# Redesigning a nanobody against serine acetyltransferase

Our target is a bacterial serine acetyltransferase: MSTNLGFTIPRHVFGPGLSIAHWGSIVVHPDVRVGKNCRIHSAVNIGVFNEKCPIIGDNVYIAPGAKLFGGIIIGNNVTIGANAVVNKDVPSNVTVGGIPAKIISENNSSGLIVKGYERACRK

Our starting nanobody, numbered sequentially rather than by an antibody scheme: EVQLVESGGGLVQAGGSLRLSCVASGITDNTGAQAWYRQPPGNERDWVATIKKDMTLYADSVKGRFTVSRDNAKNTLYLQMNSLEPEDTATYYCWDQQYKIWGQGTLVTVSS

Computed backbone of the complex, before any changes:
């Protein structure tokens, strides 16, 4: 695995449209799988627990300091709040927060991801 | 020994349908995620669909046309593919998250 200054993001983990709002200590295990248009902030860790890594859908917003681990599924269009610790599956189209993370609203991530890909696809 | 065996691939004309199966043997725990990937000729393996329990996720390119499902009693993962197009031509692989294993693949060829 390649490691860049201040973060570890393996080449094959993220789908197209990854947006990194602030480069910093971001560590992602190579077995993590993430869909397209993910927006990720600094101090995020996405890692293994009990031999399994998260599988994350499309259009997911990951706020600063979030920790995601274990064999969980994060659905599409999810917002993960700052410093959340996510260790359970999250359905699509919700916002989660807290330690451990719980659903705190049914707002999706549409206002928080980079929209350039969506505008290009409309044509 | 843990094995995944895909079947159901073949040659189909554009607009047609196929149903792929992935039979898992030696797996007694079905709480993890399972997924379909595909590798078009000369290209990298692309994600297609994922299922865990009742939660399903699809790549945009197949959403609305493909359906992933699982029969827990038969330890079998399915991919129903409708409205097939030539760009769906690929070797399709199933993947198990817990054991981190792939099947050997089943070839789908969609002719125009």
């Amino acid at each position: 695995m390649s490691t860049n200054l201040g973060f570890t993001i393996p080449r094959h983990v993220f789908g197209p449209g990854l947006s990194i709002a602030h480069w910093g200590s971001i560590v992602v295990h190579p077995d993590v799988r993430v869909g397209k248009n993910c927006r990720i902030h600094s101090a995020v860790n996405i890692g293994v627990f009990n031999e399994k890594c998260p599988i994350i859908g499309d259009n997911v917003y990951i706020a600063p300091g979030a920790k995601l681990f274990g064999g969980i599924i994060i659905g599409n269009n999810v917002t993960i709040g700052a410093n959340a610790v996510v260790n359970k599956d999250v359905p699509s189209n919700v916002t989660v927060g807290g330690i451990p993370a719980k659903i705190i609203s049914e707002n999706n991530s549409s206002g928080l991801i980079v929209k350039g890909y969506e505008r290009a696809c409309r044509k | 020994e843990v094995q995944l065996v895909e079947s159901g691939g073949g040659l189909v004309q554009a607009g047609g349908s196929l149903r792929l199966s992935c039979v898992a043997s030696g797996i007694t725990d079905n709480t993890g995620a399972q997924a379909w990937y595909r590798q078009p000729p000369g290209n990298e393996r692309d994600w297609v669909a994922t299922i865990k329990k009742d939660m399903t996720l699809y790549a945009d390119s197949v959403k609305g046309r493909f359906t992933v499902s699982r029969d827990n009693a038969k330890n079998t993962l399915y991919l129903q593919m409708n409205s097939l197009e030539p760009e769906d031509t690929a070797t399709y692989y199933c993947w198990d998250q817990q054991y981190k294993i792939w099947g050997q693949g089943t070839l789908v060829t969609v002719s125009s």

Every structure and binding outcome here is a prediction, with no measurement behind it.

## 1. Lys52Tyr

We begin in CDR2 with Lys52Tyr. The binder's lysine forms a salt bridge with target Asp89, hydrogen-bonds to the Gly71 backbone and rests against Ile73. After the change, the binder is predicted to hold on about as tightly as the baseline, our best design so far, which stays.

The ring meets target Lys52, Ile55, Gly71 and Ile73, perhaps making up for the lost polar bonds.

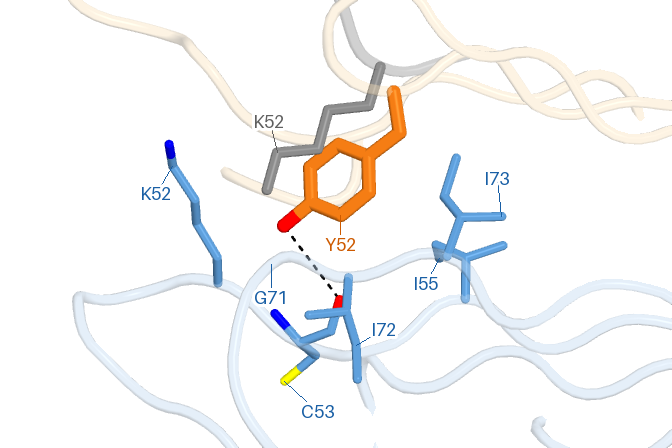
Lys52Tyr near target Lys52, Ile55, Gly71 and Ile73, with the old side chain gray, the new one orange and target residues blue. These views use one predicted model apiece and draw its polar contacts as dashes; the text follows the consensus of the predictions, so the two can differ.

## 2. Lys100Trp

Now to CDR3 and Lys100Trp. This lysine pairs with target Asp31 and hydrogen-bonds to the Glu51 backbone. The mutant is predicted to bind more weakly than the baseline.

No reliable pose emerges, but a bulky, neutral ring plausibly suits this acidic spot poorly.

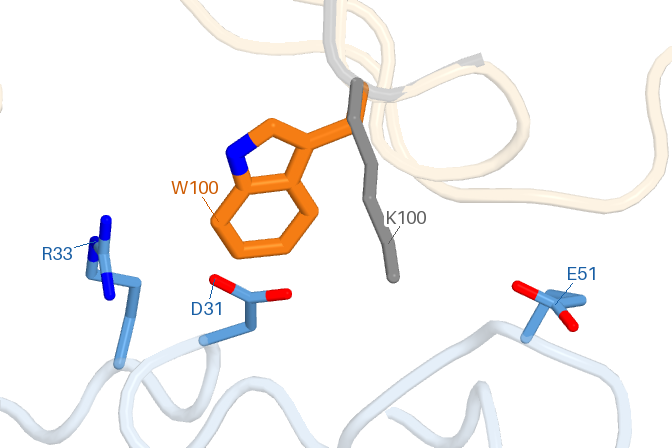
Lys100Trp overlaid on the baseline pose, near target Asp31, Arg33 and Glu51.

## 3. Lys100His

Lys100His puts a smaller ring in place of that same link to target Asp31 and Glu51. Predicted affinity decreases.

The pose is again uncertain. Histidine is shorter than lysine and mostly uncharged, so both results suggest a need for reach and positive charge.

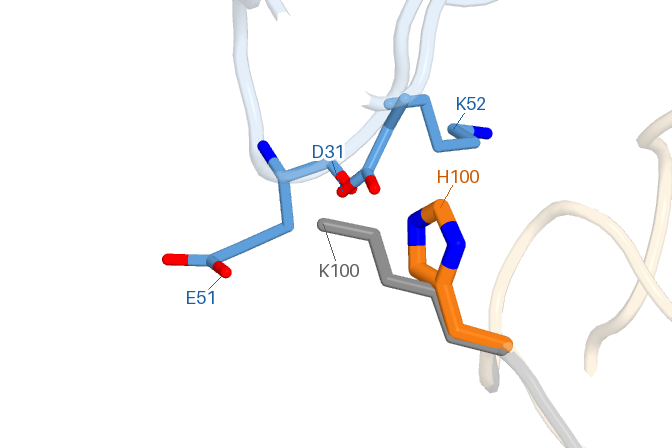
Lys100His overlaid on the baseline pose, near target Asp31, Glu51 and Lys52.

## 4. Gln97Asp

Next is Gln97Asp, also in CDR3. The glutamine lies against target Lys52 and Ile55 and hydrogen-bonds to the Cys53 backbone. Binding drops, according to the model.

We have no trustworthy pose. Glutamine's amide can donate a hydrogen bond to a backbone carbonyl, and aspartate's inability to do so may matter.

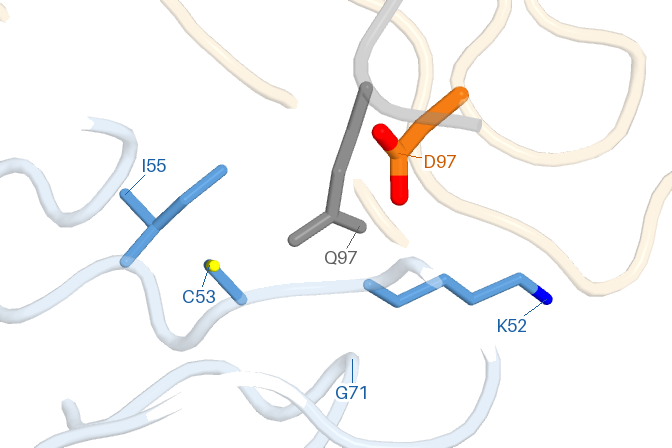
Gln97Asp with target Lys52, Cys53, Ile55 and Gly71.

## 5. Thr50Gly

Thr50Gly removes a CDR2 side chain that leans on target Ile55. Against the baseline, the predicted advantage goes to the baseline.

The mutant cannot be placed with confidence. Glycine probably leaves a gap beside the isoleucine and may loosen the binder's backbone.

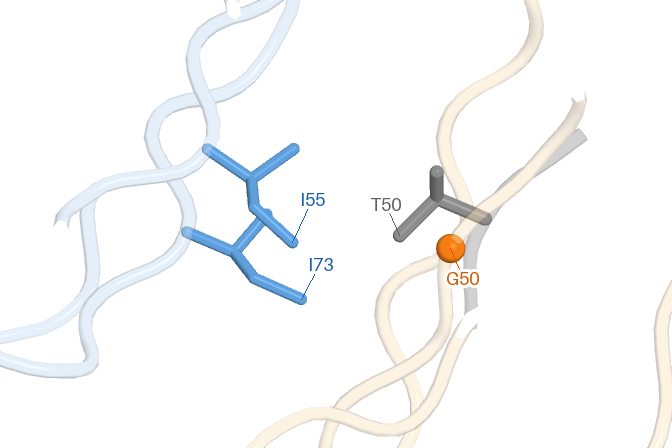
Thr50Gly with target Ile55 and Ile73.

## 6. Gln97Glu

Gln97Glu keeps the shape of the side chain touching target Lys52, Cys53 and Ile55, but makes it acidic. The binder is expected to hold on more loosely than the baseline.

This pose is doubtful too. Since length is preserved, the likely trouble is the added charge or the missing amide donor.

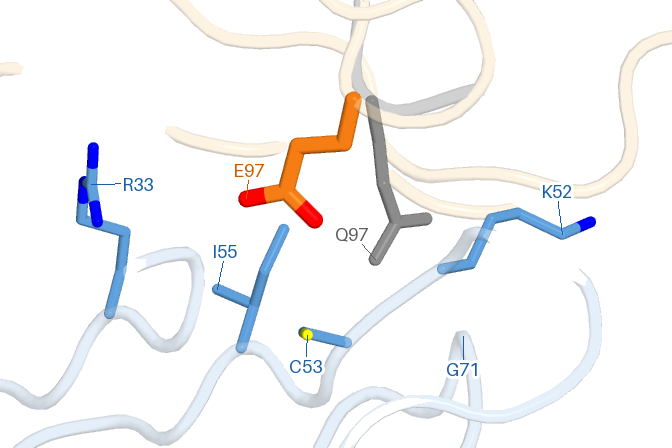
Gln97Glu overlaid on the baseline pose, near target Lys52, Cys53, Ile55 and Gly71.

## 7. Thr31Ser

In CDR1, Thr31Ser trims a methyl group from a residue that only grazes target Lys52. This mutant is predicted to bind about as strongly as the baseline, so we keep threonine.

Serine hydrogen-bonds to that lysine, with no evident net benefit.

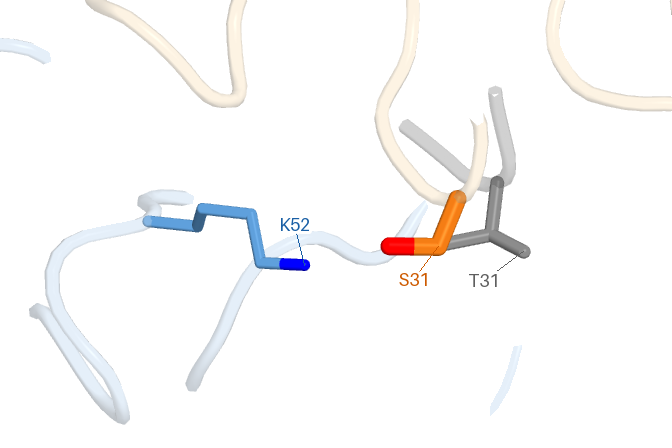
Thr31Ser beside target Lys52.

## 8. Leu57Phe

Back in CDR2, Leu57Phe changes a side chain lying over target Ile73 and Gly75. Computed affinity increases greatly, and this becomes our baseline.

Phenylalanine covers the same residues, and its flat ring may fit better over a glycine, which leaves the backbone exposed. Elsewhere, binder Thr50 now reaches target Ile73, while binder Gln97 gains contact with target Gly71 and a hydrogen bond to its backbone. The whole interface seems to sit more snugly.

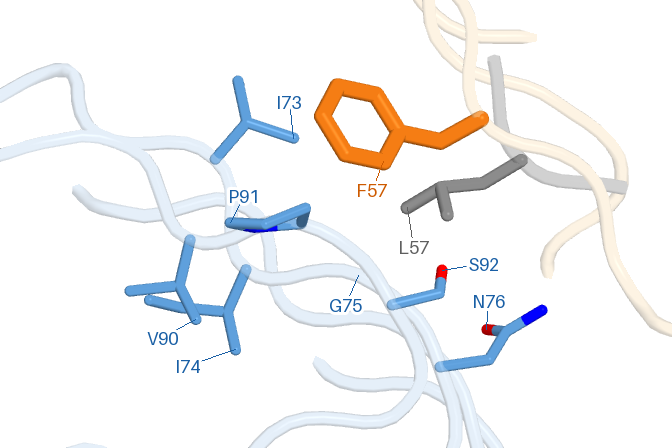
Leu57Phe with target Ile73, Gly75, Val90 and Pro91.

## 9. Thr31Ser

We revisit Thr31Ser on the Phe57 baseline, where the threonine now hydrogen-bonds to target Lys52. Modelled binding drops sharply.

There is no dependable pose to explain it, and serine still has a hydroxyl. Perhaps the methyl helps orient that group in this setting. A change that is neutral in one design need not be neutral in another.

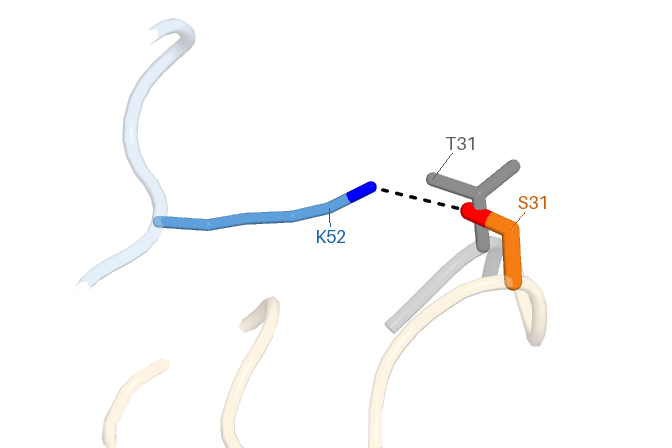
Thr31Ser on the Phe57 design, beside target Lys52.

## 10. Tyr58Pro

Tyr58Pro alters a CDR2 residue whose backbone hydrogen-bonds to target Asn76. Here the predicted advantage goes to the mutant, and we carry it forward.

The same bond persists, so contacts do not explain the gain. Proline may stiffen the backbone in a useful shape.

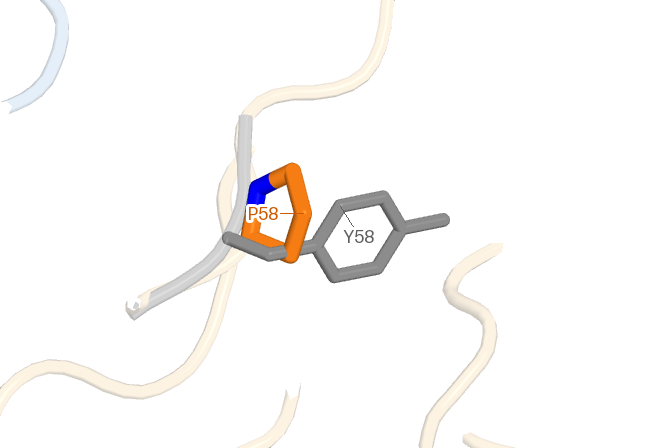
Tyr58Pro, with no target residue close enough to be drawn.

## 11. Gln97Tyr

Now Gln97Tyr. By this point the glutamine touches target Lys52, Ile55 and Gly71 and hydrogen-bonds to the Cys53 and Gly71 backbones. After the change, the predicted grip is far looser than the baseline's.

The pose shifts, and tyrosine sits against target Arg33 and Ile55 without those hydrogen bonds. Binder Lys100 regains its salt bridge, but binder Ala33, Tyr37 and Thr50 lose contacts. The ring probably cannot fit where the amide did.

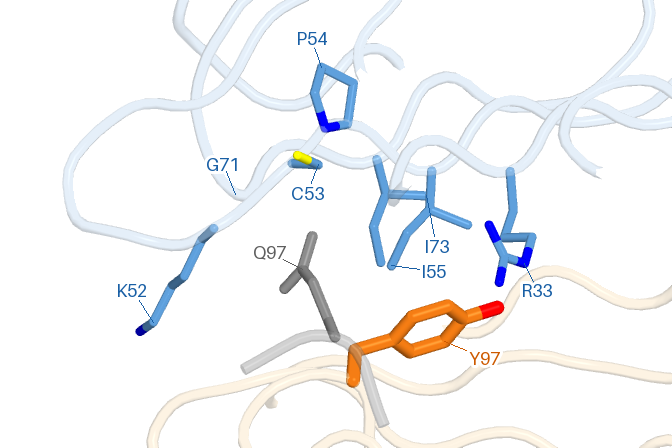
Gln97Tyr with target Arg33, Lys52, Cys53, Ile55 and Gly71.

## 12. Phe57Tyr

Phe57Tyr adds a hydroxyl to the ring covering target Ile73 and Gly75. This mutant is predicted to bind more strongly, and it becomes the baseline.

The ring keeps its partners, while binder Asp60 loses a hydrogen bond to target Asn76 and binder Trp95 loses touch with target Asp31. These contacts leave the improvement unexplained.

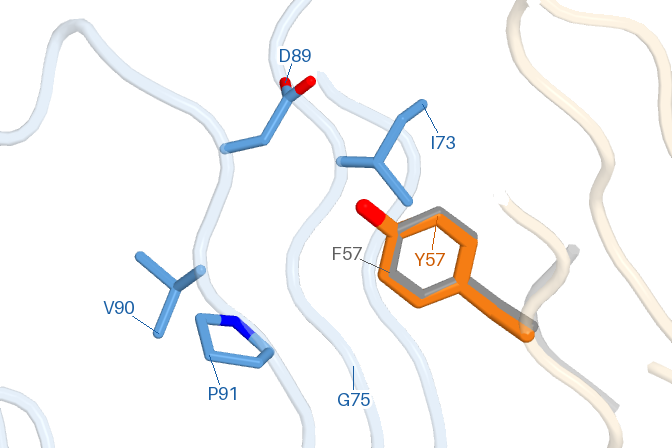
Phe57Tyr with target Ile73, Gly75, Asp89, Val90 and Pro91.

## 13. Gln97Gly

Gln97Gly removes the side chain bonded to the backbones of target Cys53 and Gly71. Predicted affinity decreases steeply.

Glycine merely brushes target Glu51, Lys52, Cys53 and Ile55. Binder Glu44, Asp60 and Trp95 pick up contacts, but these apparently cannot replace the amide's bonds and close fit.

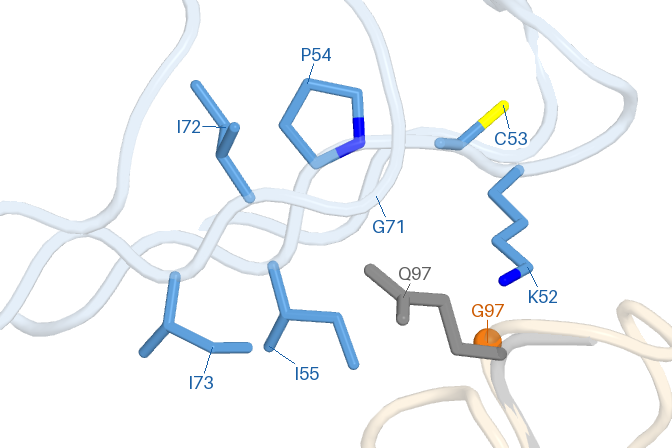
Gln97Gly with target Lys52, Cys53, Ile55 and Gly71.

## 14. Ala59Phe

Ala59Phe enlarges a CDR2 residue in only faint contact with target Asp58 and Asn76. Binding falls a long way in the model.

No convincing pose is found. A large hydrophobic ring may crowd this polar edge or disturb the binder's own loop.

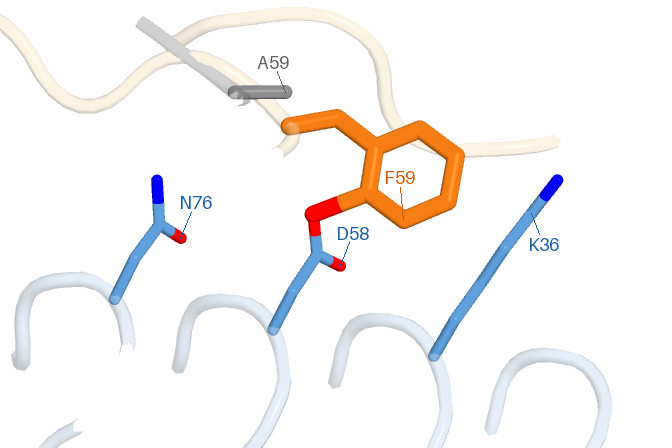
Ala59Phe with target Lys36, Asp58 and Asn76.

## 15. Tyr57Glu

Tyr57Glu exchanges the ring over target Ile73 and Gly75 for an acid. Against the baseline, the prediction is roughly a tie, and tyrosine stays.

Glutamate keeps Gly75, gives up Ile73 and hydrogen-bonds to target Ser92. Binder Met55 now touches target Ile73, amid other gains and losses that may balance out. A ring is evidently not the only option.

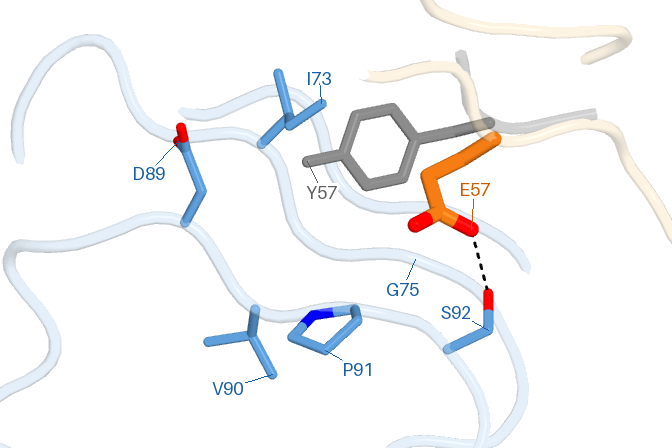
Tyr57Glu with target Ile73, Gly75, Asp89 and Ser92.

## 16. Tyr57Gln

Tyr57Gln puts a neutral amide over the same target Ile73 and Gly75. The binder is expected to hold on more loosely than the baseline.

Glutamine hydrogen-bonds to target Ser92 and the Gly75 and Val90 backbones, but leaves Ile73. Glutamate leaves it too, so the contacts do not explain their difference. Extra hydrogen bonds alone do not ensure better predicted binding.

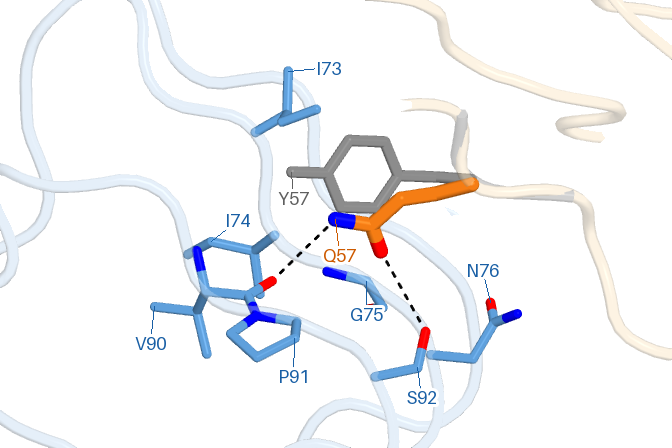
Tyr57Gln with target Ile73, Gly75, Val90 and Ser92.

## 17. Gln97Ile

Gln97Ile puts a branched hydrocarbon where the amide meets target Lys52, Cys53, Ile55 and Gly71. This mutant is predicted to bind far more weakly than the baseline.

Its pose is unreliable, but isoleucine's side chain cannot hydrogen-bond, which fits the idea that this site needs glutamine's particular reach and polarity.

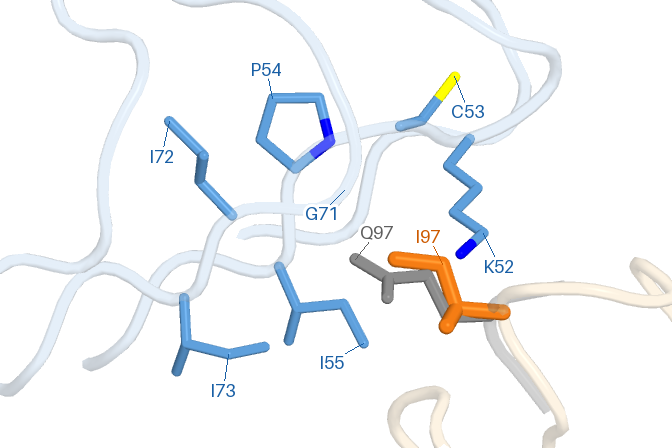
Gln97Ile with target Lys52, Cys53, Ile55 and Gly71.

## What this target wants

Our best design carries Leu57Tyr, reached through phenylalanine, and Tyr58Pro. It has a confidently modelled interface and is predicted to bind far better than the starting nanobody.

Here is its sequence: EVQLVESGGGLVQAGGSLRLSCVASGITDNTGAQAWYRQPPGNERDWVATIKKDMTYPADSVKGRFTVSRDNAKNTLYLQMNSLEPEDTATYYCWDQQYKIWGQGTLVTVSS

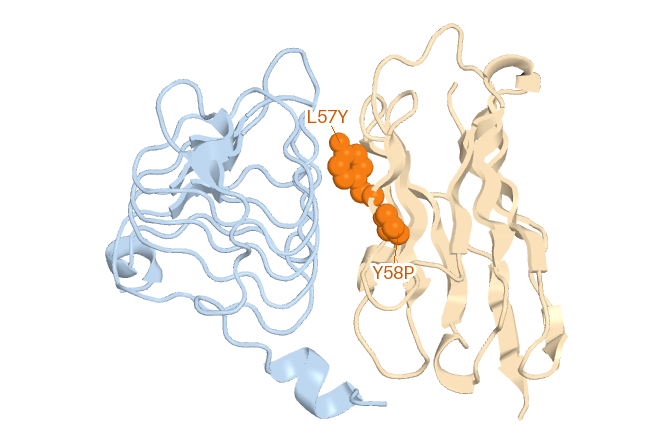
The final complex, with the target pale blue, the binder pale orange and the side chains that differ from the start as orange spheres.

The predictions favor a binder that covers the target's hydrophobic Ile55 and Ile73 and hydrogen-bonds to the surrounding loop backbone. In CDR2, they favor tyrosine at 57, though glutamate comes out about level, along with proline at 58 and threonine at 50. Binder Lys52 pairs with target Asp89, although tyrosine does about as well in the starting design.

In CDR3, they favor Gln97, whose amide reaches the target's Cys53 and Gly71 backbones and outperforms every replacement tried, and a long, positive Lys100 near target Asp31 and Glu51. In CDR1, they favor keeping Thr31 against target Lys52.

They argue against acidic, aromatic or purely hydrophobic side chains at binder position 97, glycine at 50 or 97, rings at 100, glutamine at 57 and bulk at 59.